# Tuning a nanobody against a cyclic nucleotide-binding domain protein

The target is a cyclic nucleotide-binding domain-containing protein from Xanthomonadaceae.

Target sequence: MGTGIVERLAADDGRRLIAALAEFRLLAGLDAAAAQLAQAGELLDVGTGQAFITQGAPETDVFFIVSGSVDVLVNGKVVNTRRAGDHVGEMAAIEPAQLRAATVTAREPTVVLKVPEIDFSRLRIHTPSSGGGWPRPFRAV

Starting nanobody, numbered sequentially along the chain: DVQLQASGGGSVQAGGSLRLSCVASQNISSFIVMGWYRQVPGSQRERVALIFSGRTFYAGSVEGRFTISRDNAKNSIYLQMNNLKPEDSAVYYCRAFSSRAYWGQGTQVTVSS

This is the structural model for those sequences.
């Protein structure tokens, strides 16, 4: 069950959560980012079939899949599957004014780290161009 | 330097209640884990309650009787202890973790029969 995983993640001051996040491809080479996400995020248990992102919704949180797997649905049809080590919802950090393009539901008992878009966007060390402005999201490195 | 100041301990009869407070010298949102531990002389310090990643966790012996909470505006965490038992007598310590662990000085809780 997802609660057993969350209890284990809590037992060691979050070291296992930080280590798991550090292995995400999105965070490669950004070891400080994993700790920052663990600090800013909220672990959620998502039951089989439960949606945590809904197509058309305005929410902008980014989710890191810590355990389990999810289906990505567009107009009710499964178009992709993501699993532990993947993220979803990152387009909100690129285009915050856009509504959710897909629904995301758990395929099995799943644990995700929910991160507010603004905390996700702050992972960049420098602003684009010296002029400042809204930080760009990660690109795959 | 992070400082944690625990308070609220005291003596109470079994079945009574106490509320422990722990005030931090810095913004508590910067901690990954915060919680309460307790220790009787000669025993290992045991975990009582934690806040981690938006979740709360309790030792089985206190679940349903104790509630951990936090108030970010006051840089404080609390432990509400209800229906206290003599077995709950201990020194209670608050703890916070970010890059290292920080401990409060402890506050004595004594529950008499």
């Amino acid at each position: 069950m997802g609660t057993g995983i969350v209890e284990r993640l809590a037992a060691d001051d979050g070291r296992r959560l930080i280590a798991a996040l550090a292995e995400f491809r999105l965070l490669a080479g950004l070891d400080a980012a994993a700790a920052q996400l663990a600090q800013a995020g909220e672990l959620l248990d998502v039951g089989t079939g439960q949606a945590f992102i809904t197509q058309g919704a305005p929410e902008t949180d980014v989710f890191f899949i810590v355990s389990g797997s999810v289906d990505v649905l567009v107009n009710g049809k499964v178009v992709n599957t993501r699993r532990a080590g993947d993220h979803v919802g990152e387009m909100a950090a690129i285009e915050p004014a856009q509504l959710r393009a897909a629904t995301v539901t758990a395929r099995e008992p799943t644990v995700v780290l929910k991160v507010p878009e603004i905390d996700f966007s702050r992972l960049r060390i420098h602003t684009p161009s010296s002029g400042g402005g809204w930080p760009r999201p990660f690109r795959a490195v | 330097d992070v400082q944690l100041q625990a308070s609220g301990g005291g003596s109470v009869q079994a079945g009574g209640s106490l509320r422990l407070s722990c005030v931090a010298s810095q913004n508590i949102s910067s901690f990954i884990v915060m919680g309460w531990y307790r220790q009787v002389p000669g025993s290992q310090r045991e975990r009582v309650a934690l806040i981690f990643s938006g979740r709360t966790f309790y030792a089985g012996s206190v679940e349903g009787r104790f509630t951990i909470s936090r108030d970010n505006a006051k840089n404080s965490i609390y432990l509400q202890m209800n229906n206290l038992k003599p077995e709950d007598s201990a020194v209670y310590y608050c703890r916070a973790f970010s890059s290292r662990a920080y401990w409060g000085q402890g506050t004595q809780v004594t529950v008499s029969s």

All structures and outcomes here are computed predictions about the binding interface, not measurements.

## 1. What does I32V+V33S do in the binder's CDR1?

Predicted binding is improved, and this design becomes the reference, the one that later swaps build on and are compared with. Binder I32 rests against target Q39, whereas the shorter V32 meets target I18 and A35, nonpolar partners that suit it. Binder V33 only leans on target D13, while S33 hydrogen-bonds to its backbone.

In CDR3, F97 gains contact with target R15, though binder R95 also comes near that like charge. Because the swaps arrive together, neither can take the credit alone.

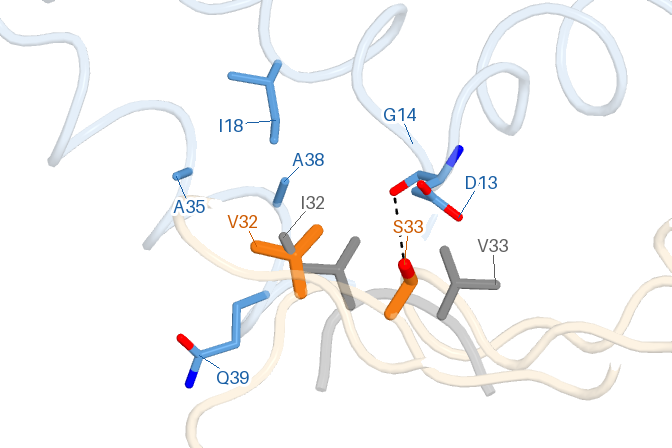
I32V+V33S beside target D13, I18, A35 and Q39, with old side chains in gray, new ones in orange and target residues in blue. Only one of the repeated predictions is pictured each time, with dashes for its possible hydrogen bonds; only those that persist from model to model count as bonds in the text.

## 2. How does S53A fare in CDR2?

S53A is predicted to be beneficial and joins the reference. The binder's serine hydrogen-bonds to the backbone of target A38. Alanine gives that up but keeps both the packing against target L43 and the backbone-to-backbone hydrogen bond with it. A small nonpolar group may suit the space beside this leucine better, since a buried hydroxyl does not always repay the cost of leaving water.

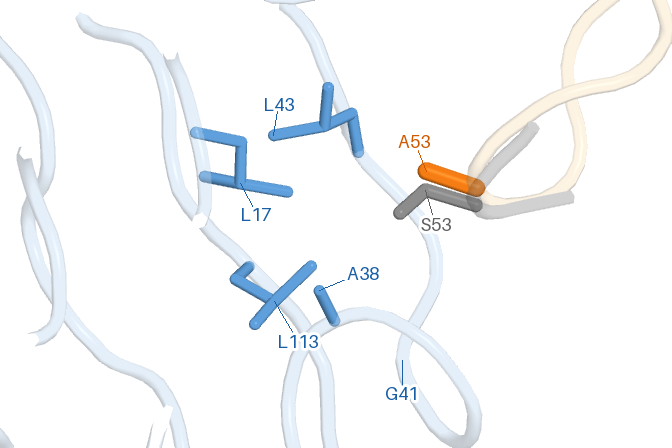
S53A among target L17, A38, G41, L43 and L113.

## 3. What comes of S98R in CDR3?

Predicted binding is essentially unchanged, so the reference keeps S98. Neither serine nor arginine makes lasting contact with the target from here, leaving the added charge without a partner. Binder R95 loses its packing against target D13, at no evident cost.

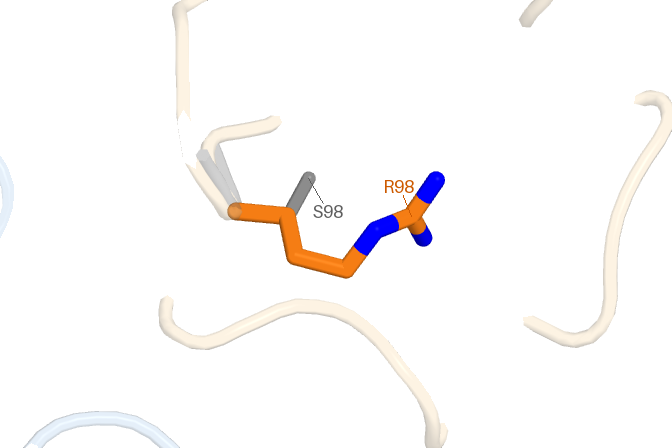
S98R, with no target residue near enough to be drawn.

## 4. What happens with F57E in CDR2?

Predicted binding is much weaker, and the swap is dropped. The binder's F57 ring lies against V6, E7 and A10 on a target helix. The glutamate variant cannot be placed reliably on the target, so its contacts are unknown. Losing a broad nonpolar face and bringing a negative charge toward target E7 are both plausible causes.

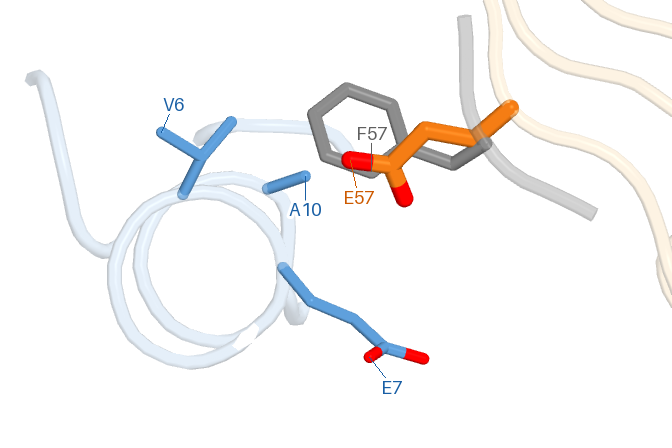
F57E with target V6, E7 and A10.

## 5. How does the interface respond to R55M?

This CDR2 swap is predicted to be strongly deleterious, so R55 stays. The binder's arginine forms a salt bridge with target D45, lies against target L43 and hydrogen-bonds to that leucine's backbone. Methionine is also long, but it is uncharged and simply touches target V6.

Elsewhere, binder F57 loses contact with target E7. New contacts, including a salt bridge from binder R47 to target D13, apparently cannot make up for the arginine's polar links.

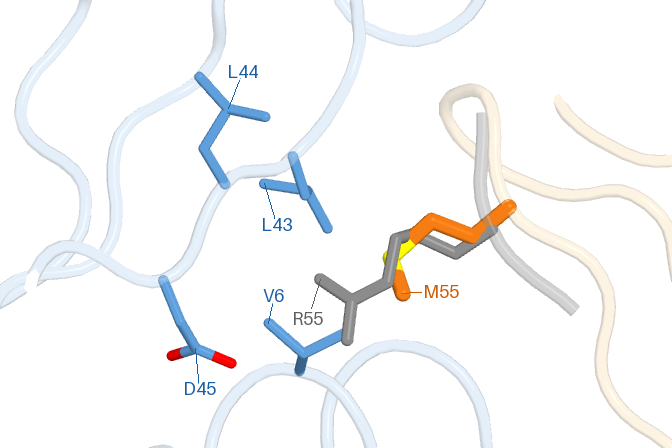
R55M near target V6, L43, L44 and D45.

## 6. Where does S33K lead?

Predicted binding is sharply reduced, and the reference retains S33. That serine hydrogen-bonds to the backbone of target D13, while lysine yields no trustworthy model of the complex. A positive charge near an aspartate looks attractive on paper, but the long side chain probably lacks room so close to the target's main chain.

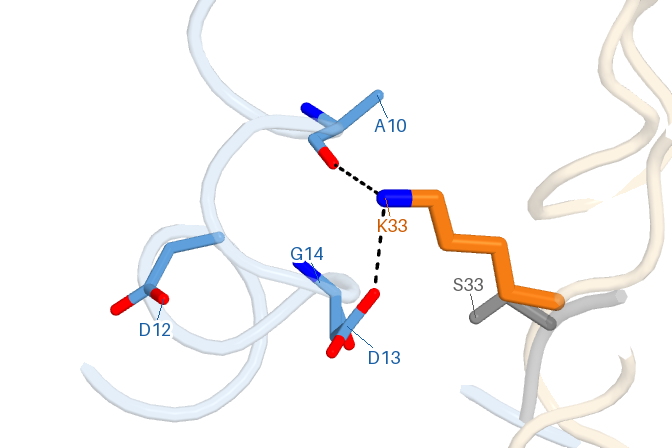
S33K alongside target A10, D12, D13 and G14.

## 7. What is the effect of F52L in CDR2?

Predicted binding is stronger, and L52 is carried forward in the reference. Leucine covers the same target residues as phenylalanine: A10, G14 and L17. Nearby, binder L50 now reaches target D13. One reading is that the smaller side chain preserves the hydrophobic contact while letting its neighbors settle more snugly.

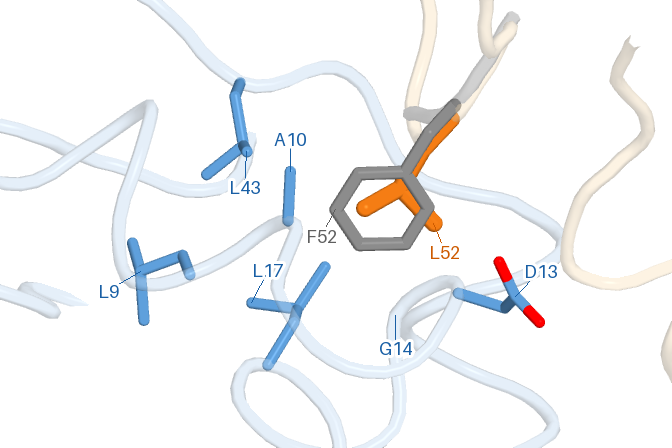
F52L with target L9, A10, D13, G14, L17 and L43.

## 8. What does S29N+S30T change in CDR1?

The pair is predicted to be neutral and is not kept. Binder position 29 hydrogen-bonds to target Q39 through its own backbone, which asparagine can do as well as serine. Position 30 only grazes the same glutamine, before and after.

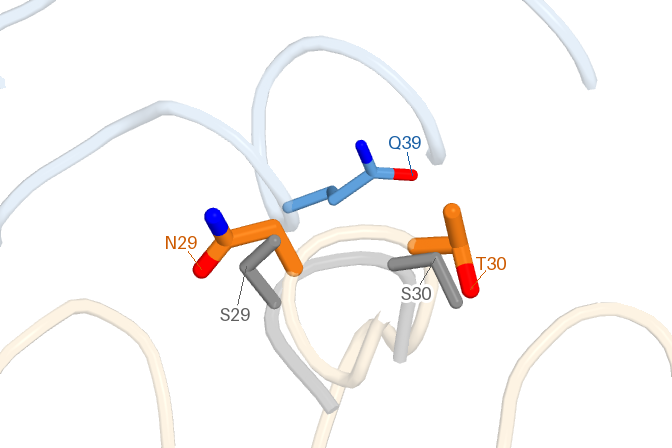
S29N+S30T next to target Q39.

## 9. And what about S30T alone?

Predicted binding is about the same, and the reference stands. Threonine adds a methyl group to the binder's serine, but contact with target Q39 remains marginal. This step also suggests that the previous pair hides no gain and loss canceling each other.

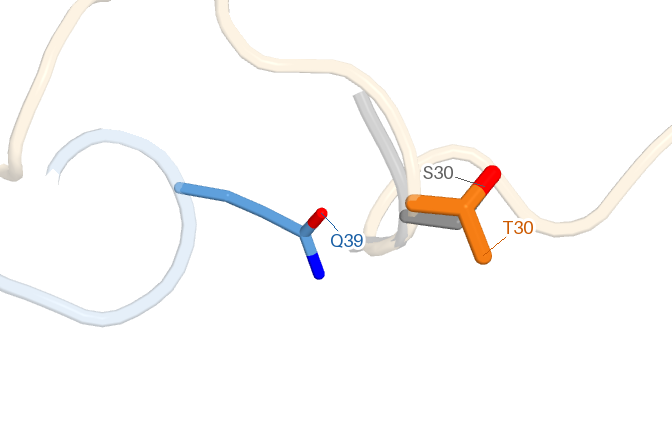
S30T next to target Q39.

## 10. How does R55S play out?

Predicted binding is far weaker, so the binder keeps R55. Serine is polar but short, and it holds no steady contact with the target. Gone are the salt bridge to target D45 and the packing and backbone hydrogen bond at target L43. Together with R55M, this implies that neither length nor polarity is enough alone: the site seems to need reach combined with a positive, hydrogen-bonding tip.

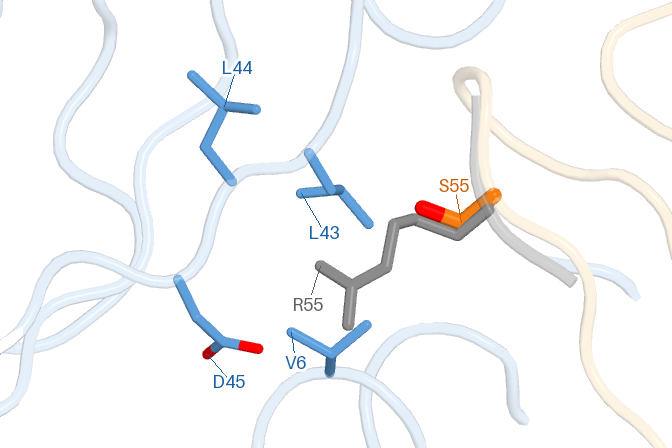
R55S near target V6, L43, L44 and D45.

## 11. What follows from S29T+G54S?

Predicted binding is reduced, and neither swap is adopted. Binder T29 preserves the backbone hydrogen bond that S29 makes to target Q39. In CDR2, G54 only skims target G41 and E42, whereas S54 hydrogen-bonds to the G41 backbone and presses against E42.

These added contacts do not explain the loss. Glycine may allow a loop shape that serine strains, but this step cannot separate the two swaps.

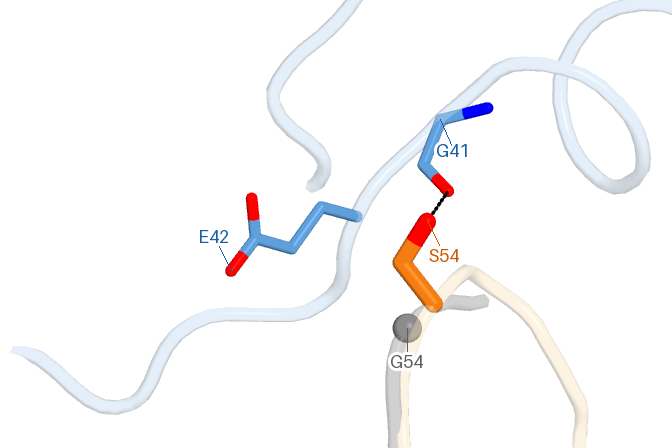
G54S with target G41 and E42.

## 12. What does L52S bring?

L52S is predicted to be highly deleterious, leaving L52 in place. The binder's leucine spans target A10, G14 and L17, while serine reaches only A10, touching it and hydrogen-bonding to its backbone.

Polar contacts also rearrange. Binder R47 gains a hydrogen bond to the backbone of target A11, but the bonds from binder S29 to target Q39 and from binder Y37 to target D13 disappear. New hydrogen bonds seem a poor trade for covering this nonpolar patch.

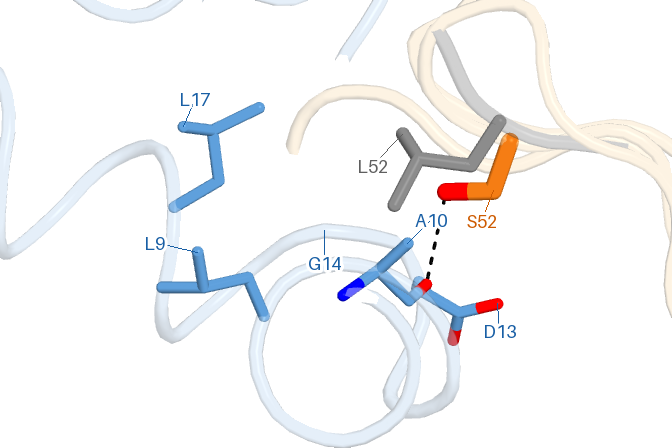
L52S among target L9, A10, D13, G14 and L17.

## 13. How does A53L compare with the reference?

Predicted binding is greatly reduced, and A53 remains. The binder's alanine sits close enough to target L43 for their backbones to hydrogen-bond. With leucine, no dependable bound arrangement emerges. Since serine is accommodated and alanine is preferred, size is the likely problem: a bulky group could push the backbones apart.

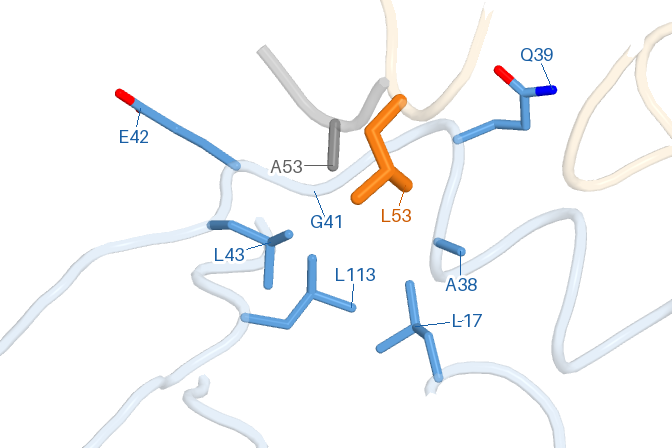
A53L with target L17, A38, G41, L43 and L113.

## 14. What happens with S30Y?

The swap is predicted to be neutral, so the reference keeps S30. Even a large aromatic side chain merely brushes target Q39, as serine and threonine do. This binder position probably lies at the rim of the interface, with room to spare and little to grip.

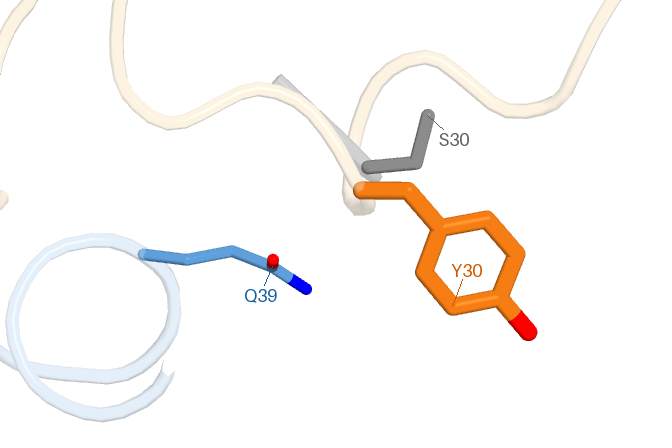
S30Y next to target Q39.

## 15. How does L52T fare?

Predicted binding is much weaker, and the swap is set aside. The binder's leucine contacts target A10, G14 and L17, but the threonine variant's placement is too uncertain to assign contacts. Like serine, threonine is probably too short and polar for a patch that accepts leucine and phenylalanine.

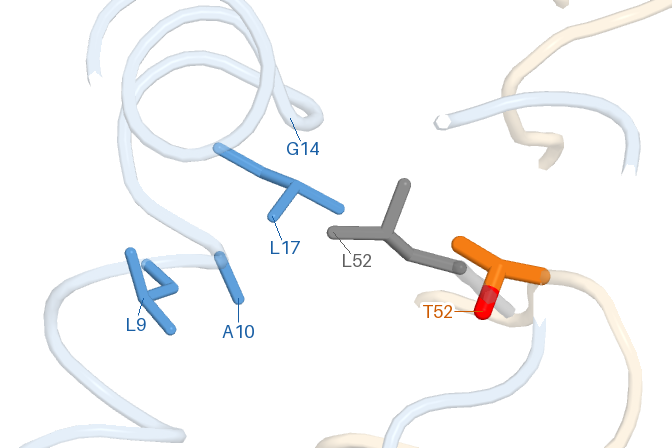
L52T laid onto the earlier design's pose, with target L9, A10, G14 and L17.

## 16. What is the result of S33D?

S33D is predicted to be strongly deleterious, and the reference holds. Aspartate loses the serine's hydrogen bond to the backbone of target D13 and hardly contacts that residue, although binder V32 picks up target A35. Repulsion between the aspartates may contribute. Lysine also fares badly here, however, so the broader inference is that this position needs something small and uncharged.

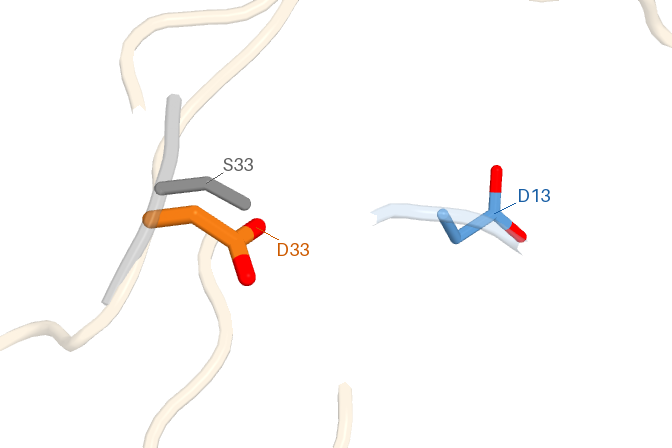
S33D beside target D13.

## The resulting design

The best design carries I32V+V33S+F52L+S53A, from steps 1, 2 and 7. Its predicted binding is far stronger than that of the starting nanobody, and its interface is modeled with confidence.

Final sequence: DVQLQASGGGSVQAGGSLRLSCVASQNISSFVSMGWYRQVPGSQRERVALILAGRTFYAGSVEGRFTISRDNAKNSIYLQMNNLKPEDSAVYYCRAFSSRAYWGQGTQVTVSS

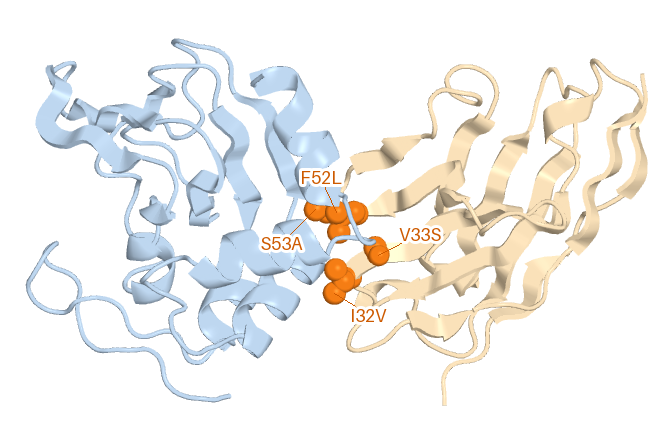
The whole final complex, with the target in pale blue, the binder in pale orange and the side chains that differ from the start as orange spheres.

## What this target wants from a binder

The predictions favor a closely fitted CDR2. Binder position 52 needs a hydrophobic side chain over target A10, G14 and L17, with leucine ahead of phenylalanine. Position 53 does best as a small alanine against target L43. Binder R55 supplies the salt bridge to target D45, and binder F57 lays its ring on target V6, E7 and A10.

In CDR1, they favor V32 and S33 as a pair, meeting target I18 and the D13 backbone respectively. Target D13 also takes a hydrogen bond from binder Y37 and a salt bridge from binder R95, while binder F97 rests on target R15 and I18, though no swap tests these supporting residues.

The predictions argue against charge at binder position 33, short polar groups at 52, bulk at 53, removing the arginine at 55 and an acid at 57. Keeping G54 is prudent, on less direct evidence. The swaps tried at 30 and 98, which scarcely engage the target, make little predicted difference.